Designing an antibody Fv against a bacterial HTH arsR-type domain-containing protein

Target sequence: MWHRSTVTVLLAINPYFYYIGNMEENDVIRSLAALAHSLRLQVFRMLVVAGPTGMTPGAIAEQLDVPGATLSFHLKELMNAHLVTQERDGRNLIYRAAYDHMDALLGFLTANCCQGEACLEADTTACKC

Starting Fv, with VH and VL each numbered sequentially: VH: QVQLQESGPGLVKPSETLSLTCTVSGFSGYLSLDHWVRQAPGKGLEWLGVISRLEQPAYNTPFTSRLTISVDTSKNQFSLKLSSVTAADTAVYYCARDERHVLYHWGQGTLVTVSS VL: EIVLTQSPDFQSVTPKEKVTITCRASQSVRDWLHWYQQKPDQSPKLLIKHATESMSGIPSRFSGSGSGTDFTLTINSLEAEDAATYYCQQSYKLPWTFGQGTKLEIK

Here is the predicted structure of the unmutated complex.
Amino acid sequence: MWHRSTVTVLLAINPYFYYIGNMEENDVIRSLAALAHSLRLQVFRMLVVAGPTGMTPGAIAEQLDVPGATLSFHLKELMNAHLVTQERDGRNLIYRAAYDHMDALLGFLTANCCQGEACLEADTTACKC
Amino acid sequence: QVQLQESGPGLVKPSETLSLTCTVSGFSGYLSLDHWVRQAPGKGLEWLGVISRLEQPAYNTPFTSRLTISVDTSKNQFSLKLSSVTAADTAVYYCARDERHVLYHWGQGTLVTVSS
Amino acid sequence: EIVLTQSPDFQSVTPKEKVTITCRASQSVRDWLHWYQQKPDQSPKLLIKHATESMSGIPSRFSGSGSGTDFTLTINSLEAEDAATYYCQQSYKLPWTFGQGTKLEIK
């Protein structure tokens, strides 16, 4: 019951609740479809760990041992789904994981698990649903 | 809120594998990364490596051939295996969890001694 | 690899004095530089994140400054409880690295 009042205040000032309220089903489907590919999932997983420096396409292609043209197609798919961002830094393109978008996606997918509260990771057998 | 606790043998023989587990309770976000850091007696902190919940690891360069970090999300655990240990691997081992690449949460540390 | 060099390695300090610890990065880490306090037989404790952002519950006498390659942790009026080893740490680029540490003792 406390969460009803807290949720109202948080929706006014908390970006996490905006992500839940602002993410439409079609955006969720597009994001999930983009991740439903082994190479794109590997790229995303790598970028999540790489952090704020991000990675160039050349570094990604080298680490995953894939042709650059193949990677370029998949990076475009991830960008179109808003799962990665691209920044031009001089001659280089830098790709990064889109942390806010992914948090919103996960928020959407877990919204009703524990009556609208995020599930705790400590005890998967007792997810508080 | 988030709590981490290291567990595992405190004594390991040279040339064998050091194996530790970190148990995590509490929630920090699904994109938080899980880290291992060590500290030899009287020395500074040394970052060993990291793993994501998506099972993507990254290791510090000197350890790429000996270190494996793994995660078991069903148990809220992640682990460290360091092979071919020597006395130089004697240290307090910390597990830690970040939020948006800042190490907020640390275990209390466990001393592992490599000795015959 | 980004090397973080702290100065000084060791300092003995009179209570109430101002203490300044520096951290120099071998290349820019922008503001991805964090400060930790470690007391004997304890885990590191995050004091300052992103060079300047004090964590909740940290005494106001602690402050951080700097960006890029040059960073400073300041304790404006040292208390006896501040005797500890202090580390800077960068999370800008893998591998993550720590400074070698600065040990503060009370005279």

All structures and binding effects here are inferred by computation, not observed in experiments.

1. Suppose VH G29->R and VH R100->Y were present. Would the Fv become a poorer binder? Yes, it is predicted to, so the starting design remains the incumbent. VH R29 forms a salt bridge to target D103, where glycine had no steady contact. VH Y100 still rests against target Y99, but trades arginine's salt bridges with target D100 and D103 for a hydrogen bond to D100, and the pose shifts. Relocating the positive charge may serve this acidic patch less well.

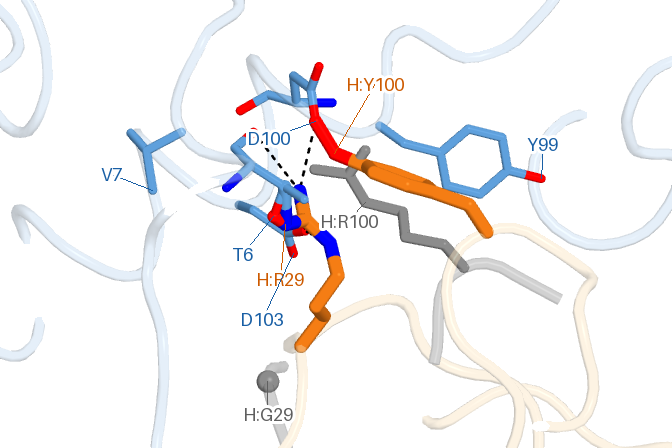
VH R100->Y and VH G29->R, with old side chains gray, new ones orange, and target residues including Y99, D100 and D103 blue. In every panel, a dashed line is a polar contact in that particular model; the description keeps to bonds found in a majority of the models.

2. Are VH L31->I and VL K93->R likely to harm binding? Yes, the prediction is worse, and both are dropped. VL 93 still touches target T53, while VH I31 keeps target Y99 and M102 and adds a backbone hydrogen bond to D103. However, the pose moves, separating VH Y30 from target L106 and T110, and VH F27 from target E121. The lost aromatic packing may outweigh the new bond.

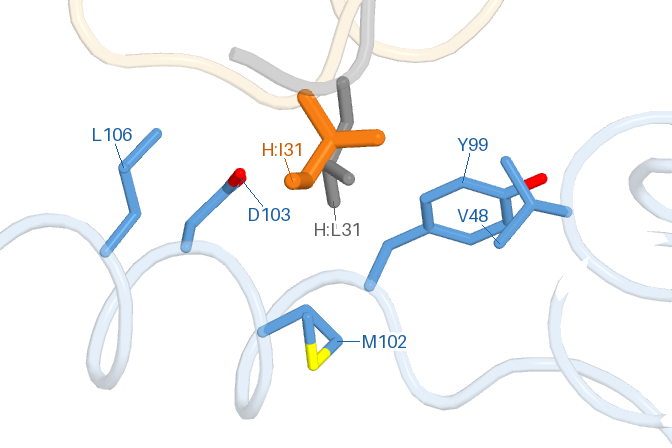
VH L31->I beside target Y99, M102 and D103.

3. What consequence do VH G29->H and VH Y30->W have for binding? It is predicted to weaken, so the incumbent stays. VH H29 gains contact with target D103, and VH W30 keeps target L106 but exchanges T110 for M102. In the shifted pose, VH L31 also reaches target F44. The bulkier loop may seat less well despite its added contacts.

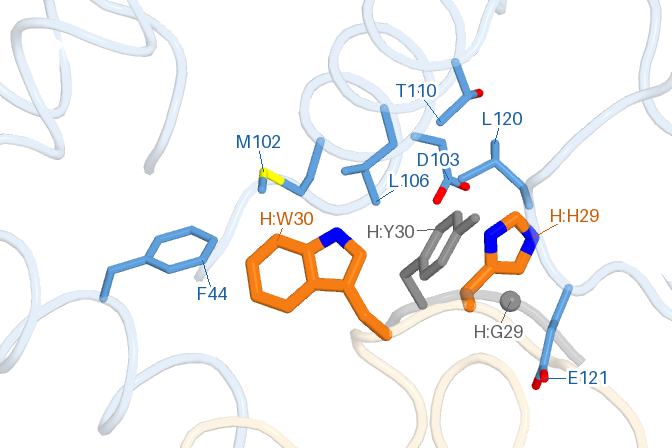
VH Y30->W and VH G29->H near target M102, D103, L106 and T110.

4. Suppose the Fv carried VH S52->L and VL Y92->Q. Would it bind more poorly? Yes, much more poorly by prediction, and neither edit is kept. In the incumbent, VH S52 only grazes target V49, and VL Y92 lies against target P52 and T53. The candidate cannot be placed reliably, so crowding by leucine and the loss of a ring against proline remain conjectures.

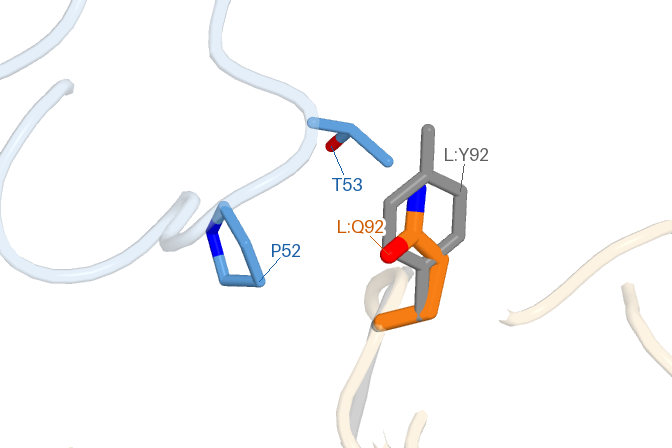
VL Y92->Q overlaid on the incumbent's pose, beside target P52 and T53.

5. Are VL W32->Y and VL L94->N likely to be harmful? No, they are likely beneficial, and this candidate becomes the incumbent. Either ring at VL 32 sits against target P52. At VL 94, leucine's nonpolar contact with target V49 gives way to a hydrogen bond with that residue's backbone. An amide can satisfy a backbone polar group as leucine cannot, which may explain the gain, although the edits are not tested separately.

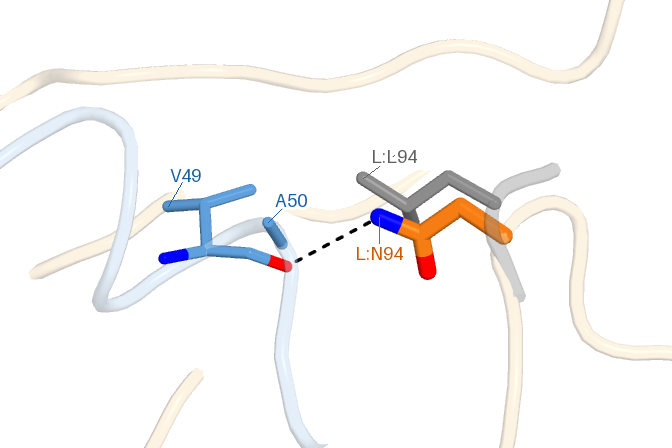
VL L94->N beside target V49 and A50.

6. What do VH L54->T and VH R100->Y do to binding? Predicted binding becomes much weaker, and the incumbent stands. VH L54 had packed against target R45 and made a backbone hydrogen bond to it, while VH R100 paired with target D100 and D103. No dependable pose emerges for the candidate. Losing the charge is a suspect shared with candidate 1, but the shorter threonine may also contribute.

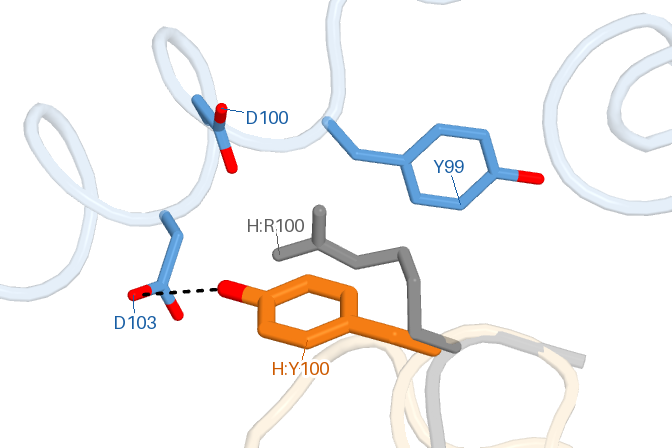
VH R100->Y with target Y99, D100 and D103.

7. Suppose VH S28->R and VH L54->F were introduced. Would the binder be poorer? No, it is predicted to be about as good, and the incumbent is retained. Neither residue at VH 28 makes steady contact. VH F54 loses the backbone hydrogen bond to target R45 but still packs there, which suggests that either sizeable nonpolar side chain can lie along this arginine.

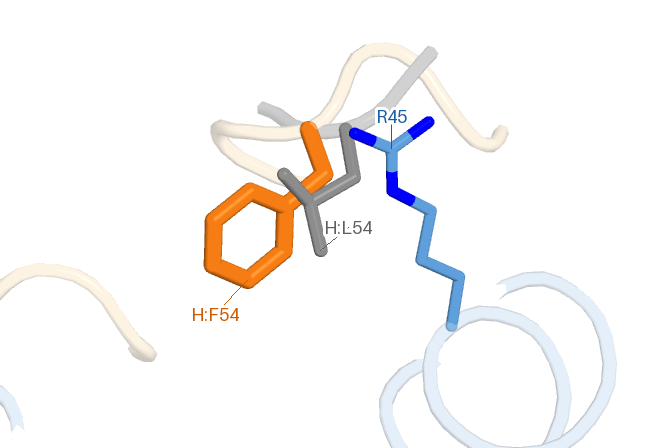
VH L54->F beside target R45.

8. Are VH L33->Y and VL S91->Y likely to hurt binding? Yes, severely in the prediction, so both are discarded. In the incumbent, VH L33 contacts target V49, and VL S91 just brushes target P52. There may be too little room for tyrosine at one or both sites, but without a trustworthy pose the cause is unresolved.

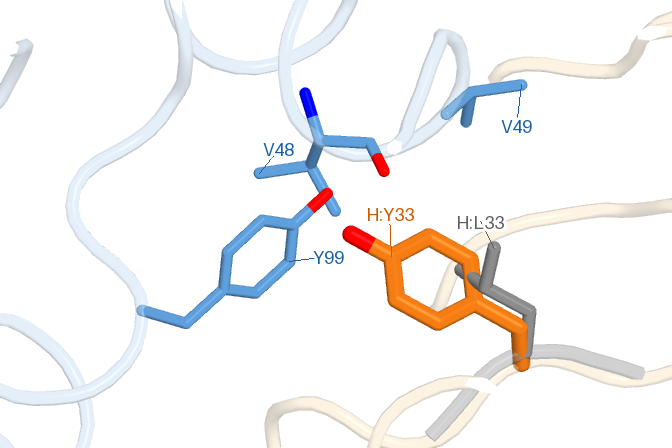
VH L33->Y overlaid on the incumbent's pose, near target V48, V49 and Y99.

9. How do VH F27->K and VH H101->M affect binding? It is computed to be far weaker, and neither edit carries forward. VH F27 had only skimmed target E121, whereas lysine sits near the like charge of target K128. VH M101 preserves packing with target G51, P52 and Y99 but loses histidine's hydrogen bond to Y99, and the pose shifts. Repulsion and the missing bond could both matter.

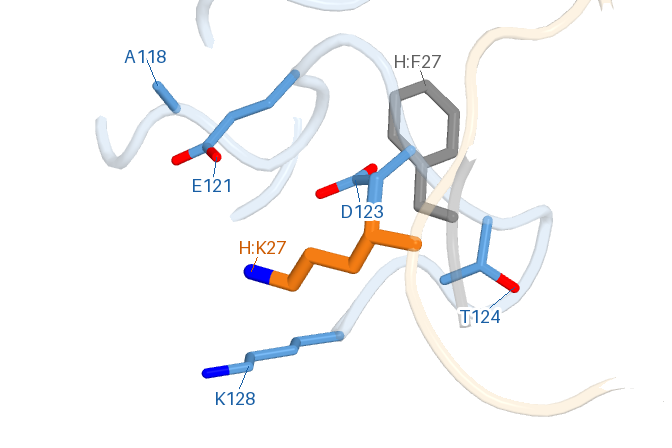
VH F27->K near target E121, D123 and K128.

10. Suppose VH E55->G and VH H101->Y were present. Would this make a poorer binder? No, a better one is predicted, and it becomes the incumbent. VH 55 hardly meets target R45 before or after. VH Y101 keeps the packing with target G51, P52 and Y99, and hydrogen-bonds to the backbone of V48 in place of Y99. VH Y30 gains target G107, while VH R100 gains a backbone hydrogen bond to target Y99 but loses its salt bridge to D103. Tyrosine's longer polar reach plausibly helps, though glycine's share is unknown.

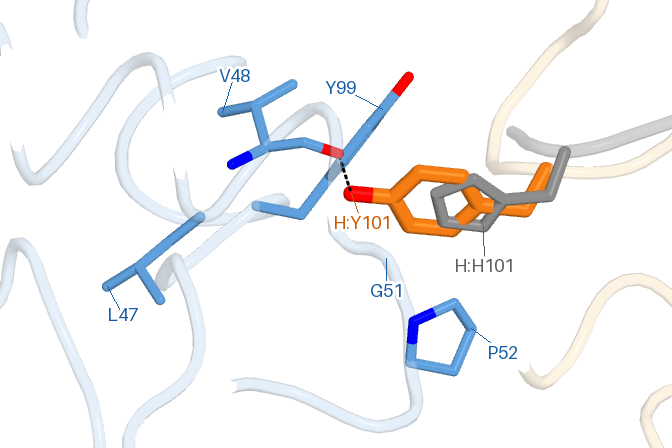
VH H101->Y among target V48, G51, P52 and Y99.

11. Are VH L31->F and VL K93->Q likely to damage binding? Yes, a large loss is expected, and the incumbent holds. VL 93 stays against target T53. VH F31 extends beyond target Y99 and M102 to F44, V48, D103 and L106, adding a backbone hydrogen bond to Y99, while VH Y30 loses target G107. These contacts do not readily explain so large a decline.

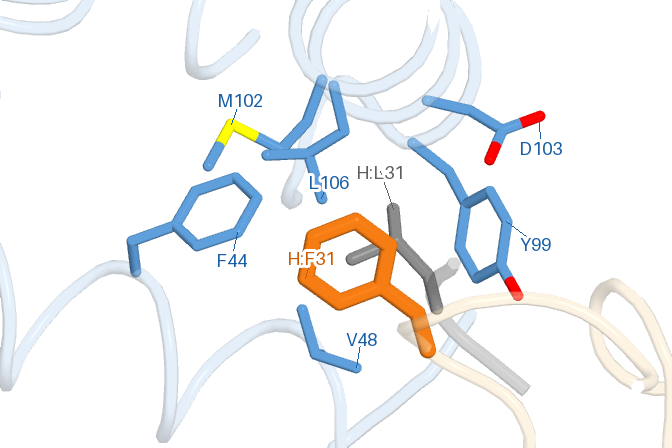
VH L31->F among target F44, V48, Y99, M102, D103 and L106.

12. What follows for binding from VH Y101->V and VL N94->L? It becomes much weaker in the model, so both are rejected. The edits remove the side chains that hydrogen-bond to the target backbone at V48 and V49, and valine offers less surface than tyrosine for covering target G51, P52 and Y99. This reading rests on the incumbent's structure, since the candidate's placement is uncertain.

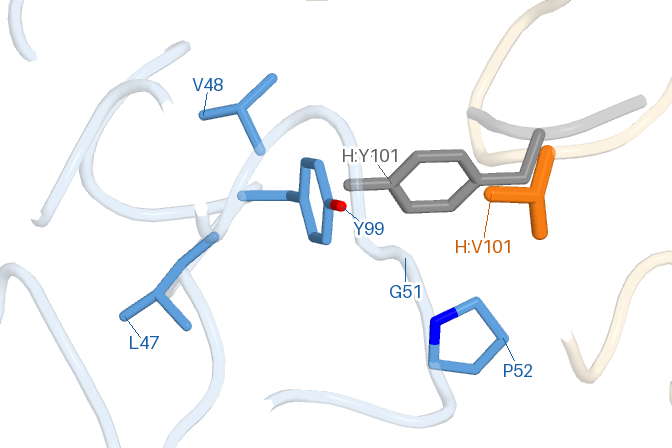
VH Y101->V with target V48, G51, P52 and Y99.

13. Suppose the Fv had VH L33->Q and VL Y32->W. Would it bind less well? No, it is predicted to bind better, and both edits enter the incumbent. VH Q33 gives up leucine's packing against target V49 and only lightly touches V48 and V49. The restored VL W32 meets target P52 as tyrosine did, and VH R100 adds packing against target D100. A subtle reseating may help, but the contacts single out neither edit.

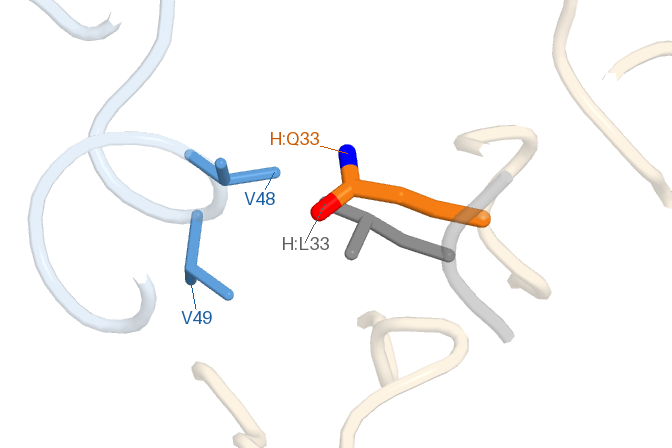
VH L33->Q beside target V48 and V49.

14. Are VH Q56->Y and VL N94->Y likely to impair binding? Yes, they are likely very harmful, and the incumbent is unchanged. VH 56 moves from target V49 to M46, while VL Y94 keeps the hydrogen bond to the target V49 backbone and adds packing with V49 and A50. VL Y92 gains a backbone hydrogen bond to target T53, and VH R100 loses its packing against target D100. The rings may crowd this region, though the contacts give no clear cause.

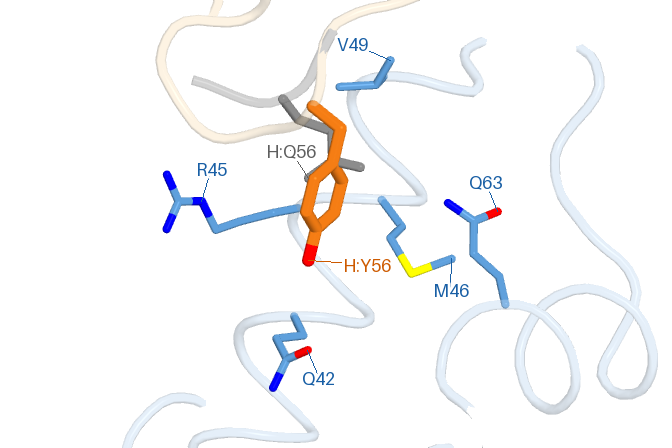
VH Q56->Y near target R45, M46 and V49.

15. What consequence do VH R100->W and VH Y101->L have? Binding is predicted to weaken greatly, and neither is adopted. Tryptophan cannot reproduce the salt bridge to target D100, and leucine has no hydroxyl for the backbone of target V48. The loop probably needs those polar groups, although no reliable pose is available to check.

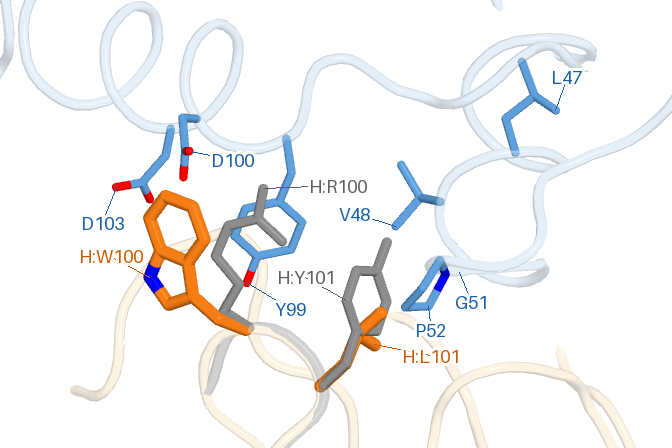
VH R100->W and VH Y101->L overlaid on the incumbent's pose, with target V48, P52, Y99 and D100.

The best design overall is candidate 13, which differs from the start by VH L33->Q, VH E55->G, VH H101->Y and VL L94->N. It is predicted to bind far better than the starting Fv, and its interface is modelled with confidence.

Final sequence: VH: QVQLQESGPGLVKPSETLSLTCTVSGFSGYLSQDHWVRQAPGKGLEWLGVISRLGQPAYNTPFTSRLTISVDTSKNQFSLKLSSVTAADTAVYYCARDERYVLYHWGQGTLVTVSS VL: EIVLTQSPDFQSVTPKEKVTITCRASQSVRDWLHWYQQKPDQSPKLLIKHATESMSGIPSRFSGSGSGTDFTLTINSLEAEDAATYYCQQSYKNPWTFGQGTKLEIK

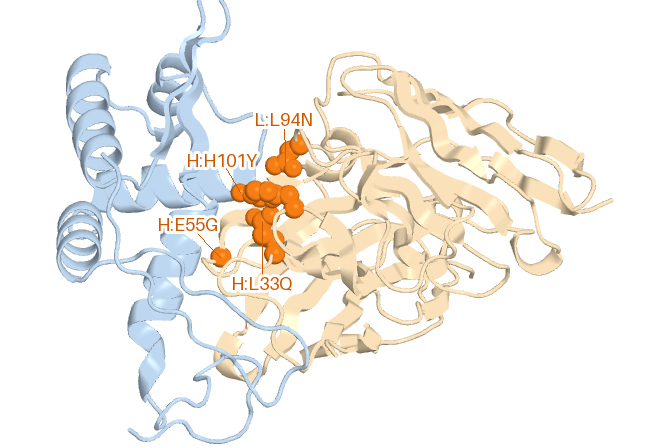
The whole final complex, with the target pale blue, the binder pale orange and side chains that differ from the start as orange spheres.

Against this target, the predictions favor aromatic packing combined with well-placed polar groups. They prefer tyrosine at VH 101, covering target G51, P52 and Y99 while bonding to the V48 backbone, and arginine at VH 100, pairing with target D100. A compact asparagine at VL 94 suits the backbone of target V49.

Around these, they favor VH Y30 against target L106, G107 and T110, leucine at VH 31 against target Y99 and M102, and rings at VL 32 and VL 92 against target P52. Leucine or phenylalanine serves at VH 54 beside target R45, and glutamine at VH 33 and VH 56 near target V49.

They argue against removing the charge at VH 100, putting a nonpolar side chain at VH 101, placing lysine near target K128, enlarging VH 30 or VH 31, and adding bulky rings around target V49. Because every candidate pairs its edits, each preference for a single position remains an inference.